User: The target is a bacterial DUF3037 domain-containing protein: MTYDYAVIRLVPRVDRGEFINVGVILSSSATGFLKTKIHVNEARVLAFDPKADLESMRATLNAIPLICEGGNLAGDLGKLPLRERFHWLTAPRSSSVQTSPVHSGRCRDLQLALDDVFAKMVL

The starting binder is a nanobody: EVQLVESGGGLVQPGGSLRLSCTTSTSISRAVAVGWYRQAPGKQRELVASITSLGMLNYADSMKGRFTISRDNARNTVFLEMNNLTTEDTAVYYCNARALSYSGELQSYWGQGTQVTVSS

Backbone model:
Amino acid sequence: MTYDYAVIRLVPRVDRGEFINVGVILSSSATGFLKTKIHVNEARVLAFDPKADLESMRATLNAIPLICEGGNLAGDLGKLPLRERFHWLTAPRSSSVQTSPVHSGRCRDLQLALDDVFAKMVL
Amino acid sequence: EVQLVESGGGLVQPGGSLRLSCTTSTSISRAVAVGWYRQAPGKQRELVASITSLGMLNYADSMKGRFTISRDNARNTVFLEMNNLTTEDTAVYYCNARALSYSGELQSYWGQGTQVTVSS
């Protein structure tokens, strides 16, 4: 199976472009798979930027799982087809929550692929 | 783990009002969404109202205008104000939180429920 993924990044100072990896979004439109895993080490974020607004960053991050699921809790975005939801999630932004470029891979099990990328890139 | 404790249920006459409360063991700002569901005897559990961490509200159509969900982040508490109650609203009301688990995946957590009985 072919999949695409992006790494979720916290960017405390957008003007400086420095970031910490905090999650992965993985998609396979052929199978209807769109899921995320997120882990924020708050101590690491605050060591990186003592003025980071963790509450605001978490609120923004919390929208990602809802958009991945689709449906009413994600508002109008949740009603979009999977491909468009993934495109929206991975679009370039100048905000404190961004993603890496999209990368592609192949696997036999999409959940295991998500777990593996998450472990390598975030943990 | 997220632990949820409901309160405020009871017996009320038709046309009456109740306020349900749900206190969470973790900060509400860490939950992706919080809300209320209900289950009447012989029926499936259904959404009543929910509010996301960014403040987006979702109400079941039949509760619109009668029920109001709100939250107090400082007290880690979610409220459901229920007005103009009818016997059709008799059910066990459950508090629900959607939150990221330690594995990083979205999970649902449920309270034990609180009984609301509307009878004349």

Where do they meet?

Reply: The nanobody's three binding loops, CDR1 to CDR3, cover a helical face of the target around N62, L66 and E69, and a neighboring strand around I38. Numbering is sequential along each chain, not an antibody scheme. All structures and outcomes here are computed predictions, not measurements.

User: In CDR3, R98 forms a salt bridge with target E69. What does R98K do?

Reply: Predicted binding is stronger. Lysine keeps the bridge and also touches target L73, while binder L100 gains contact with target P65. The slimmer side chain may fit better while supplying the same charge. This variant becomes the template.

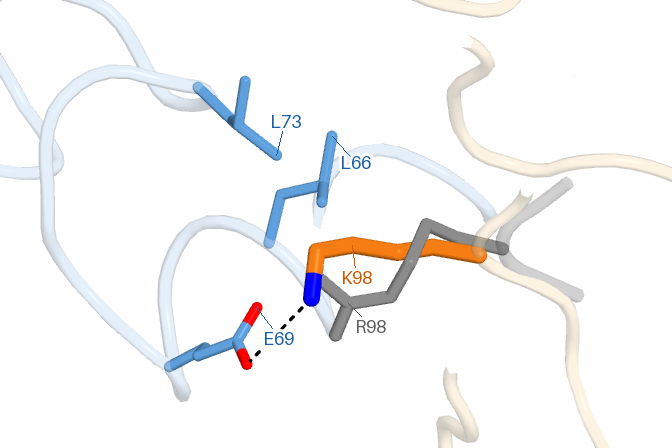
R98K with target L66, E69 and L73, showing the old side chain in gray, the new in orange and target residues in blue. Each close-up shows one of several predicted models, with close polar atoms joined by dashes; the text counts only contacts that most of the models share.

User: What if K98L replaces that lysine, which touches target E69 and L73?

Reply: Predicted affinity falls sharply. Leucine only grazes target L66 and L73 and cannot pair with E69, which suggests that positive charge matters here. K98 stays.

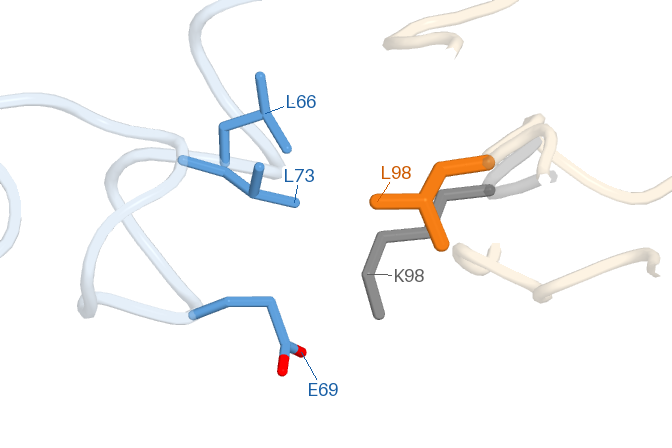
K98L with target L66, E69 and L73.

User: G104 in CDR3 makes a backbone-to-backbone hydrogen bond with target I38. How does G104Q fare?

Reply: Predicted binding is much weaker, so glycine stays. Glutamine keeps that bond, hydrogen-bonds to target H39 and lies against H39 and F118. These added contacts don't explain the loss; the loop may need glycine's small size or backbone freedom.

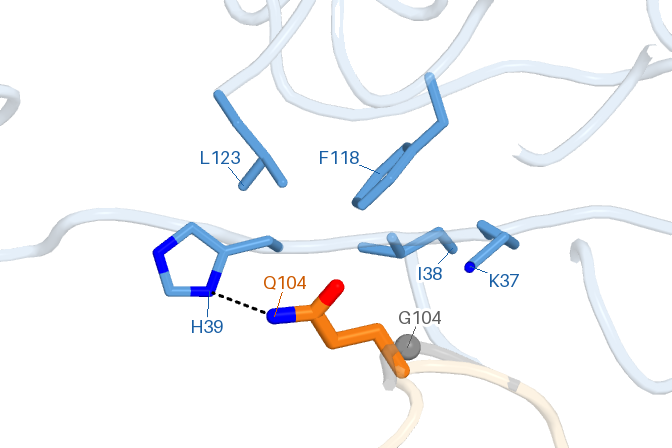
G104Q with target K37, I38, H39, F118 and L123.

User: L54 in CDR2 rests against target A59. What about L54I together with G104A, at the glycine bonded to I38?

Reply: Predicted affinity falls, and neither change is kept. I54 still touches A59. A104 keeps the backbone bond and meets target K37, I38 and F118, but binder L100 loses target P65. Alanine may nudge CDR3 aside, though the two changes cannot be judged separately.

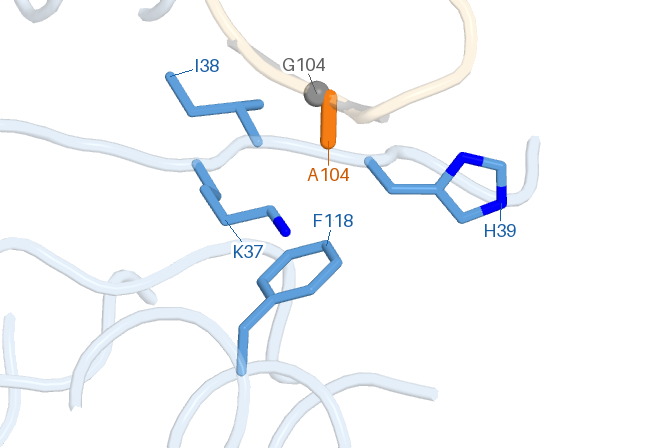
G104A with target K37, I38, H39 and F118.

User: E105 in CDR3 has a salt bridge to target K35, touches K37, hydrogen-bonds to Q111 and sits near the like-charged D115. And E105Q?

Reply: Predicted binding is about the same. Glutamine retains the K37 and Q111 contacts, and losing the attraction to K35 may be offset by losing the repulsion from D115. The template keeps E105.

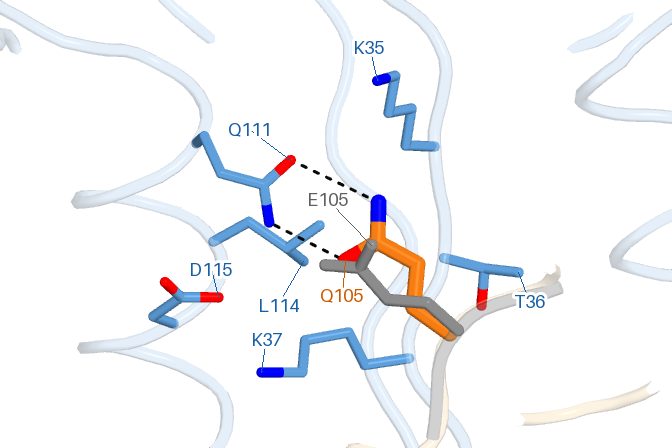
E105Q with target K35, T36, K37, Q111, L114 and D115.

User: What happens with G104I, where the backbone pairs with target I38?

Reply: There is a steep fall in predicted affinity. The complex cannot be modelled reliably, so its contacts are unknown. A branched side chain may be hard to fit against the strand. G104 remains.

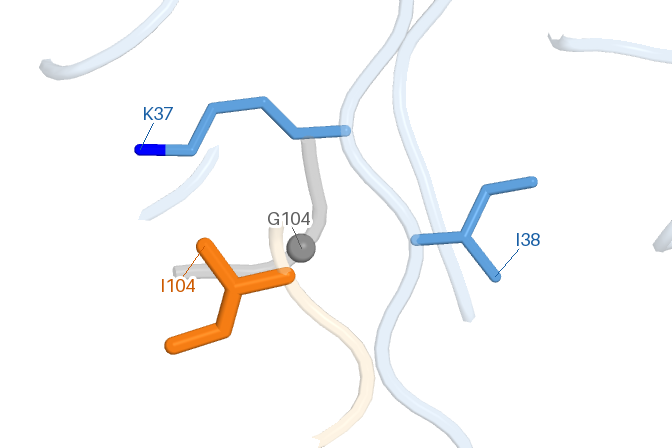
G104I with target K37 and I38.

User: L54G removes the side chain that touches target A59. What follows?

Reply: Predicted affinity rises, and this becomes the template. Glycine hardly reaches A59, so contacts don't account for the gain. Perhaps leucine contributes little and glycine lets CDR2 settle more comfortably.

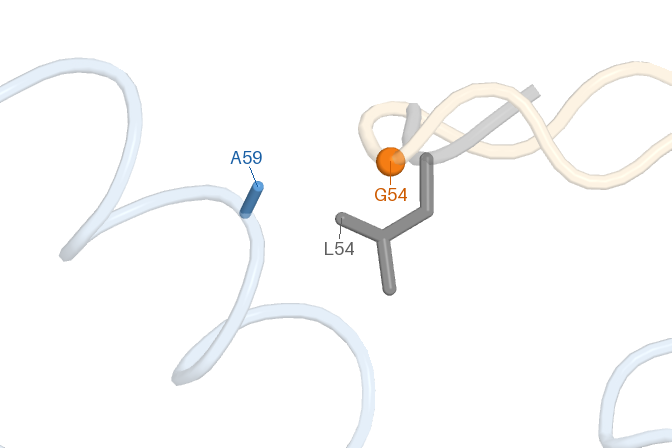
L54G with target A59.

User: V32 in CDR1 touches target N62 and L66, and S53 in CDR2 hydrogen-bonds to N62. How do V32A and S53M do together?

Reply: The pair gives stronger predicted binding, and both enter the template. A32 still touches N62 and L66. M53 trades the hydrogen bond for contact with target R58, A59 and N62, and binder framework residue L47 gains target N72. A smaller residue at 32 and a long, flexible one at 53 may suit the helix's contour, but neither can be credited alone.

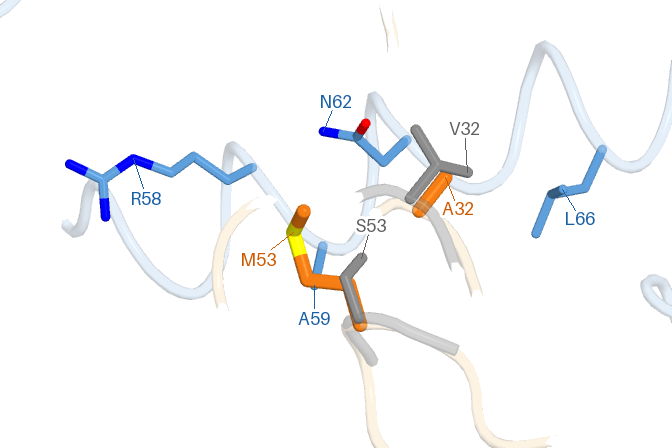
S53M and V32A with target R58, A59, N62 and L66.

User: With A32 now against target N62 and L66, what does A32L do?

Reply: It makes predicted binding far weaker. Leucine adds target P65 to those contacts, and binder A33 reaches target L73. However, binder R30 loses its salt bridge to target E42, L47 loses target L73, and M53 loses target R58. The bulk probably shifts the nanobody on the helix. A32 stays.

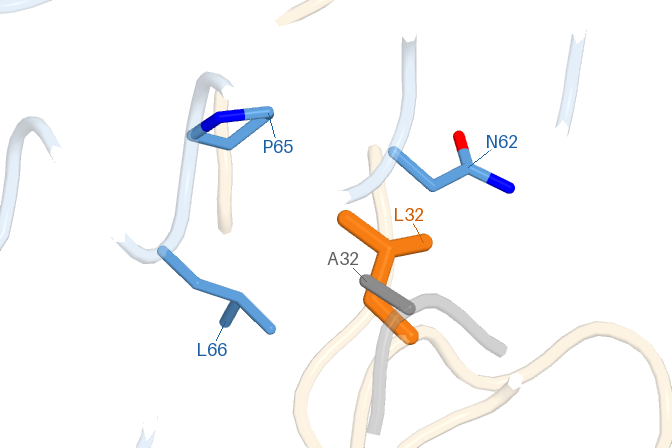
A32L with target N62, P65 and L66.

User: In this template, E105 still contacts target K35, K37 and Q111, near D115. What does E105Q do here?

Reply: Again, predicted affinity is essentially unchanged. The K37 and Q111 contacts persist, while the lost attraction and repulsion plausibly cancel. E105 is retained.

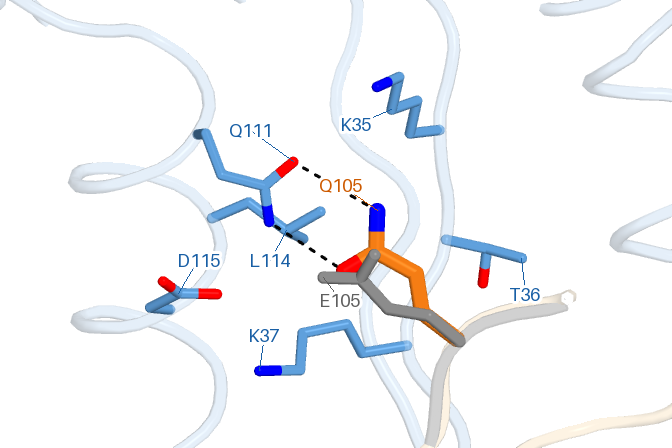
E105Q with target K35, T36, K37, Q111, L114 and D115.

User: And G104D, at the backbone link to target I38?

Reply: Predicted binding is weaker, and the template stands. Aspartate preserves the link, touches target I38, H39 and F118, and hydrogen-bonds to H39. Binder L100 loses target P65, as in the G104A variant, hinting that a side chain here displaces the loop.

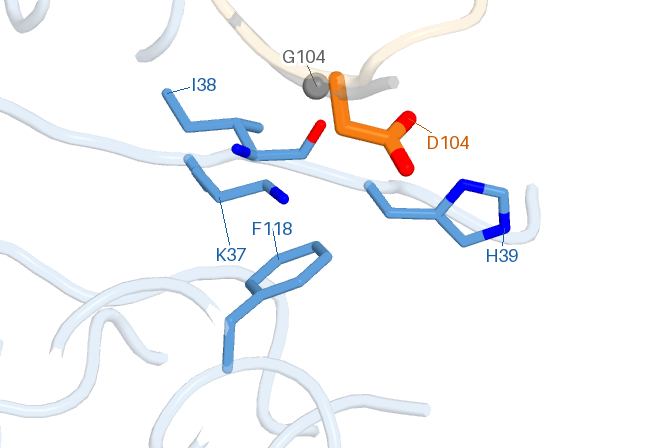
G104D with target K37, I38, H39 and F118.

User: How about A32R, replacing the alanine beside target N62 and L66?

Reply: Predicted affinity falls a long way, so alanine stays. No trustworthy binding arrangement emerges. Arginine is probably too large for the space against this helix.

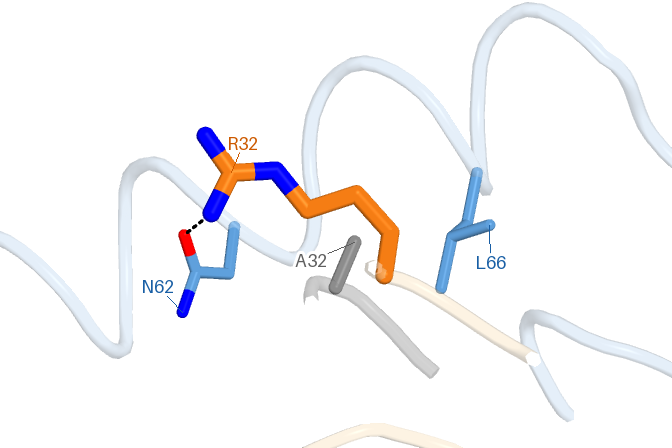
A32R with target N62 and L66.

User: What does G104R do at the glycine paired with target I38?

Reply: The variant has much weaker predicted binding and is set aside. The backbone bond survives and arginine lies against target I38, H39 and F118, but binder R30 loses its bridge to target E42. Accommodating the side chain may disturb the fit beyond CDR3.

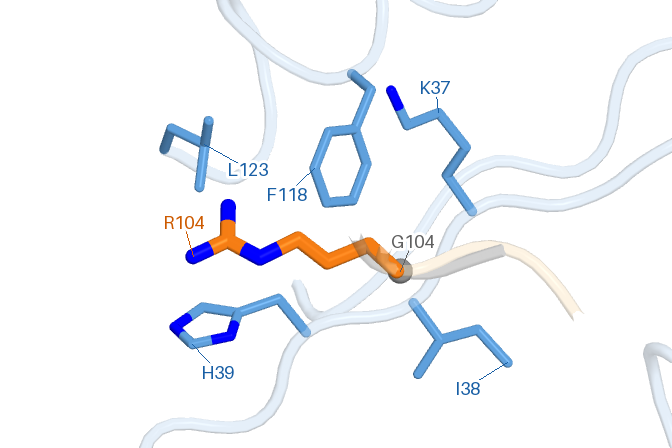
G104R with target K37, I38, H39, F118 and L123.

User: R30 in CDR1 bridges to target E42 and lies against the like-charged target R58. What about R30P?

Reply: Predicted affinity falls steeply, and the binder's placement becomes uncertain. Proline removes the charge that pairs with E42 and restricts the backbone; either could be responsible. R30 stays.

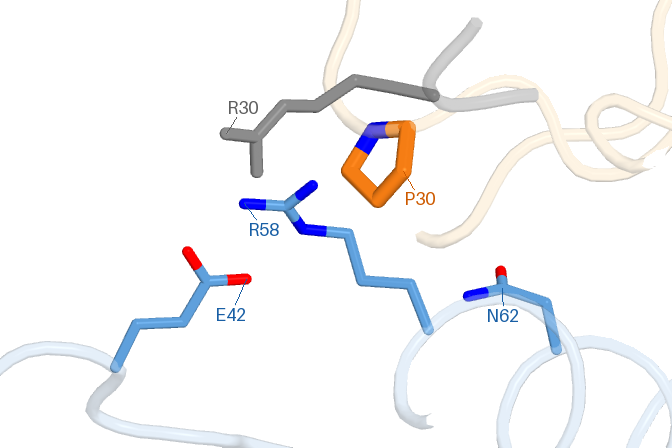
R30P, laid onto the earlier design's pose, with target E42, R58 and N62.

User: What comes of A32K, where alanine touches target N62 and L66?

Reply: Predicted binding is far weaker, leaving the template as it is. Lysine touches both and hydrogen-bonds to N62, but binder A33 moves from target L66 to L73, and the bridge from binder R30 to target E42 disappears. As with leucine, crowding seems to displace CDR1.

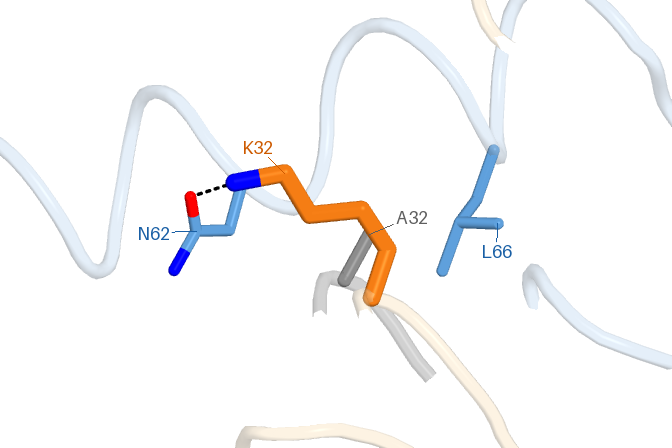
A32K with target N62 and L66.

User: S103 in CDR3 only brushes target K37 and F118, and G104 bonds to I38. What about S103Q with G104W?

Reply: The fall in predicted affinity is large, and neither change is kept. The variant has no dependable modelled arrangement. Trouble from tryptophan would fit the other results at 104, but the effect of S103Q cannot be separated.

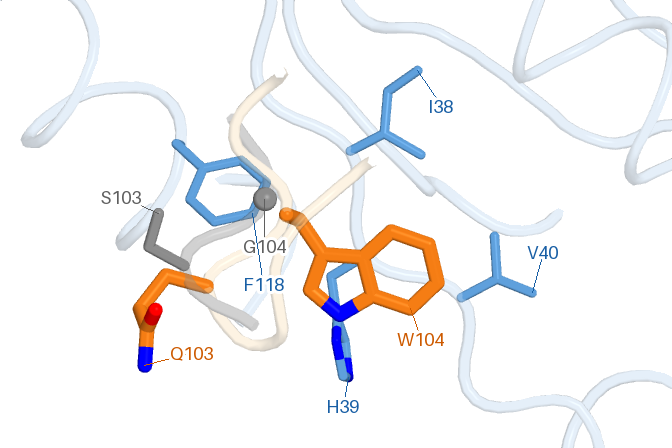
G104W and S103Q, laid onto the earlier design's pose, with target I38, H39, V40 and F118.

User: Which design is best overall?

Reply: The template carrying V32A, S53M, L54G and R98K. Its predicted binding is much stronger than the starting nanobody's, and its interface is modelled with confidence.

Its sequence is: EVQLVESGGGLVQPGGSLRLSCTTSTSISRAAAVGWYRQAPGKQRELVASITMGGMLNYADSMKGRFTISRDNARNTVFLEMNNLTTEDTAVYYCNAKALSYSGELQSYWGQGTQVTVSS

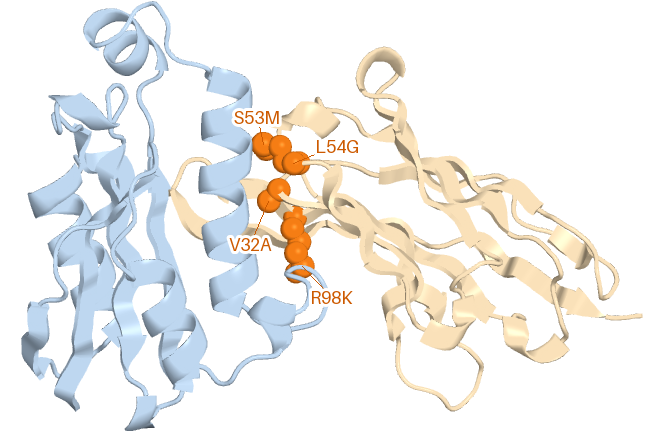
The final complex, with the target pale blue, the binder pale orange and side chains that differ from the start as orange spheres.

User: What does this target want from a binder?

Reply: The predictions favor positive side chains facing two target glutamates: lysine at binder position 98 for E69, and arginine at 30 for E42, though only proline is compared there. Along the target helix from R58 to L66, they favor alanine at 32 paired with methionine at 53, and glycine at 54. At the target's strand, they favor glycine at 104, its backbone bonded to I38. Position 105 accepts glutamate or glutamine, both reaching target Q111.

Nonpolar contacts, not varied directly, complete the modelled interface: binder L100 and L106 meet target P65, A33 and T52 meet L66, and L47 meets L73.

The predictions argue against large residues at 32, an uncharged leucine at 98, proline at 30 and side chains at 104. At 32 and 104, extra local contacts repeatedly accompany weaker predicted binding, so a close fit across the whole site appears to matter more.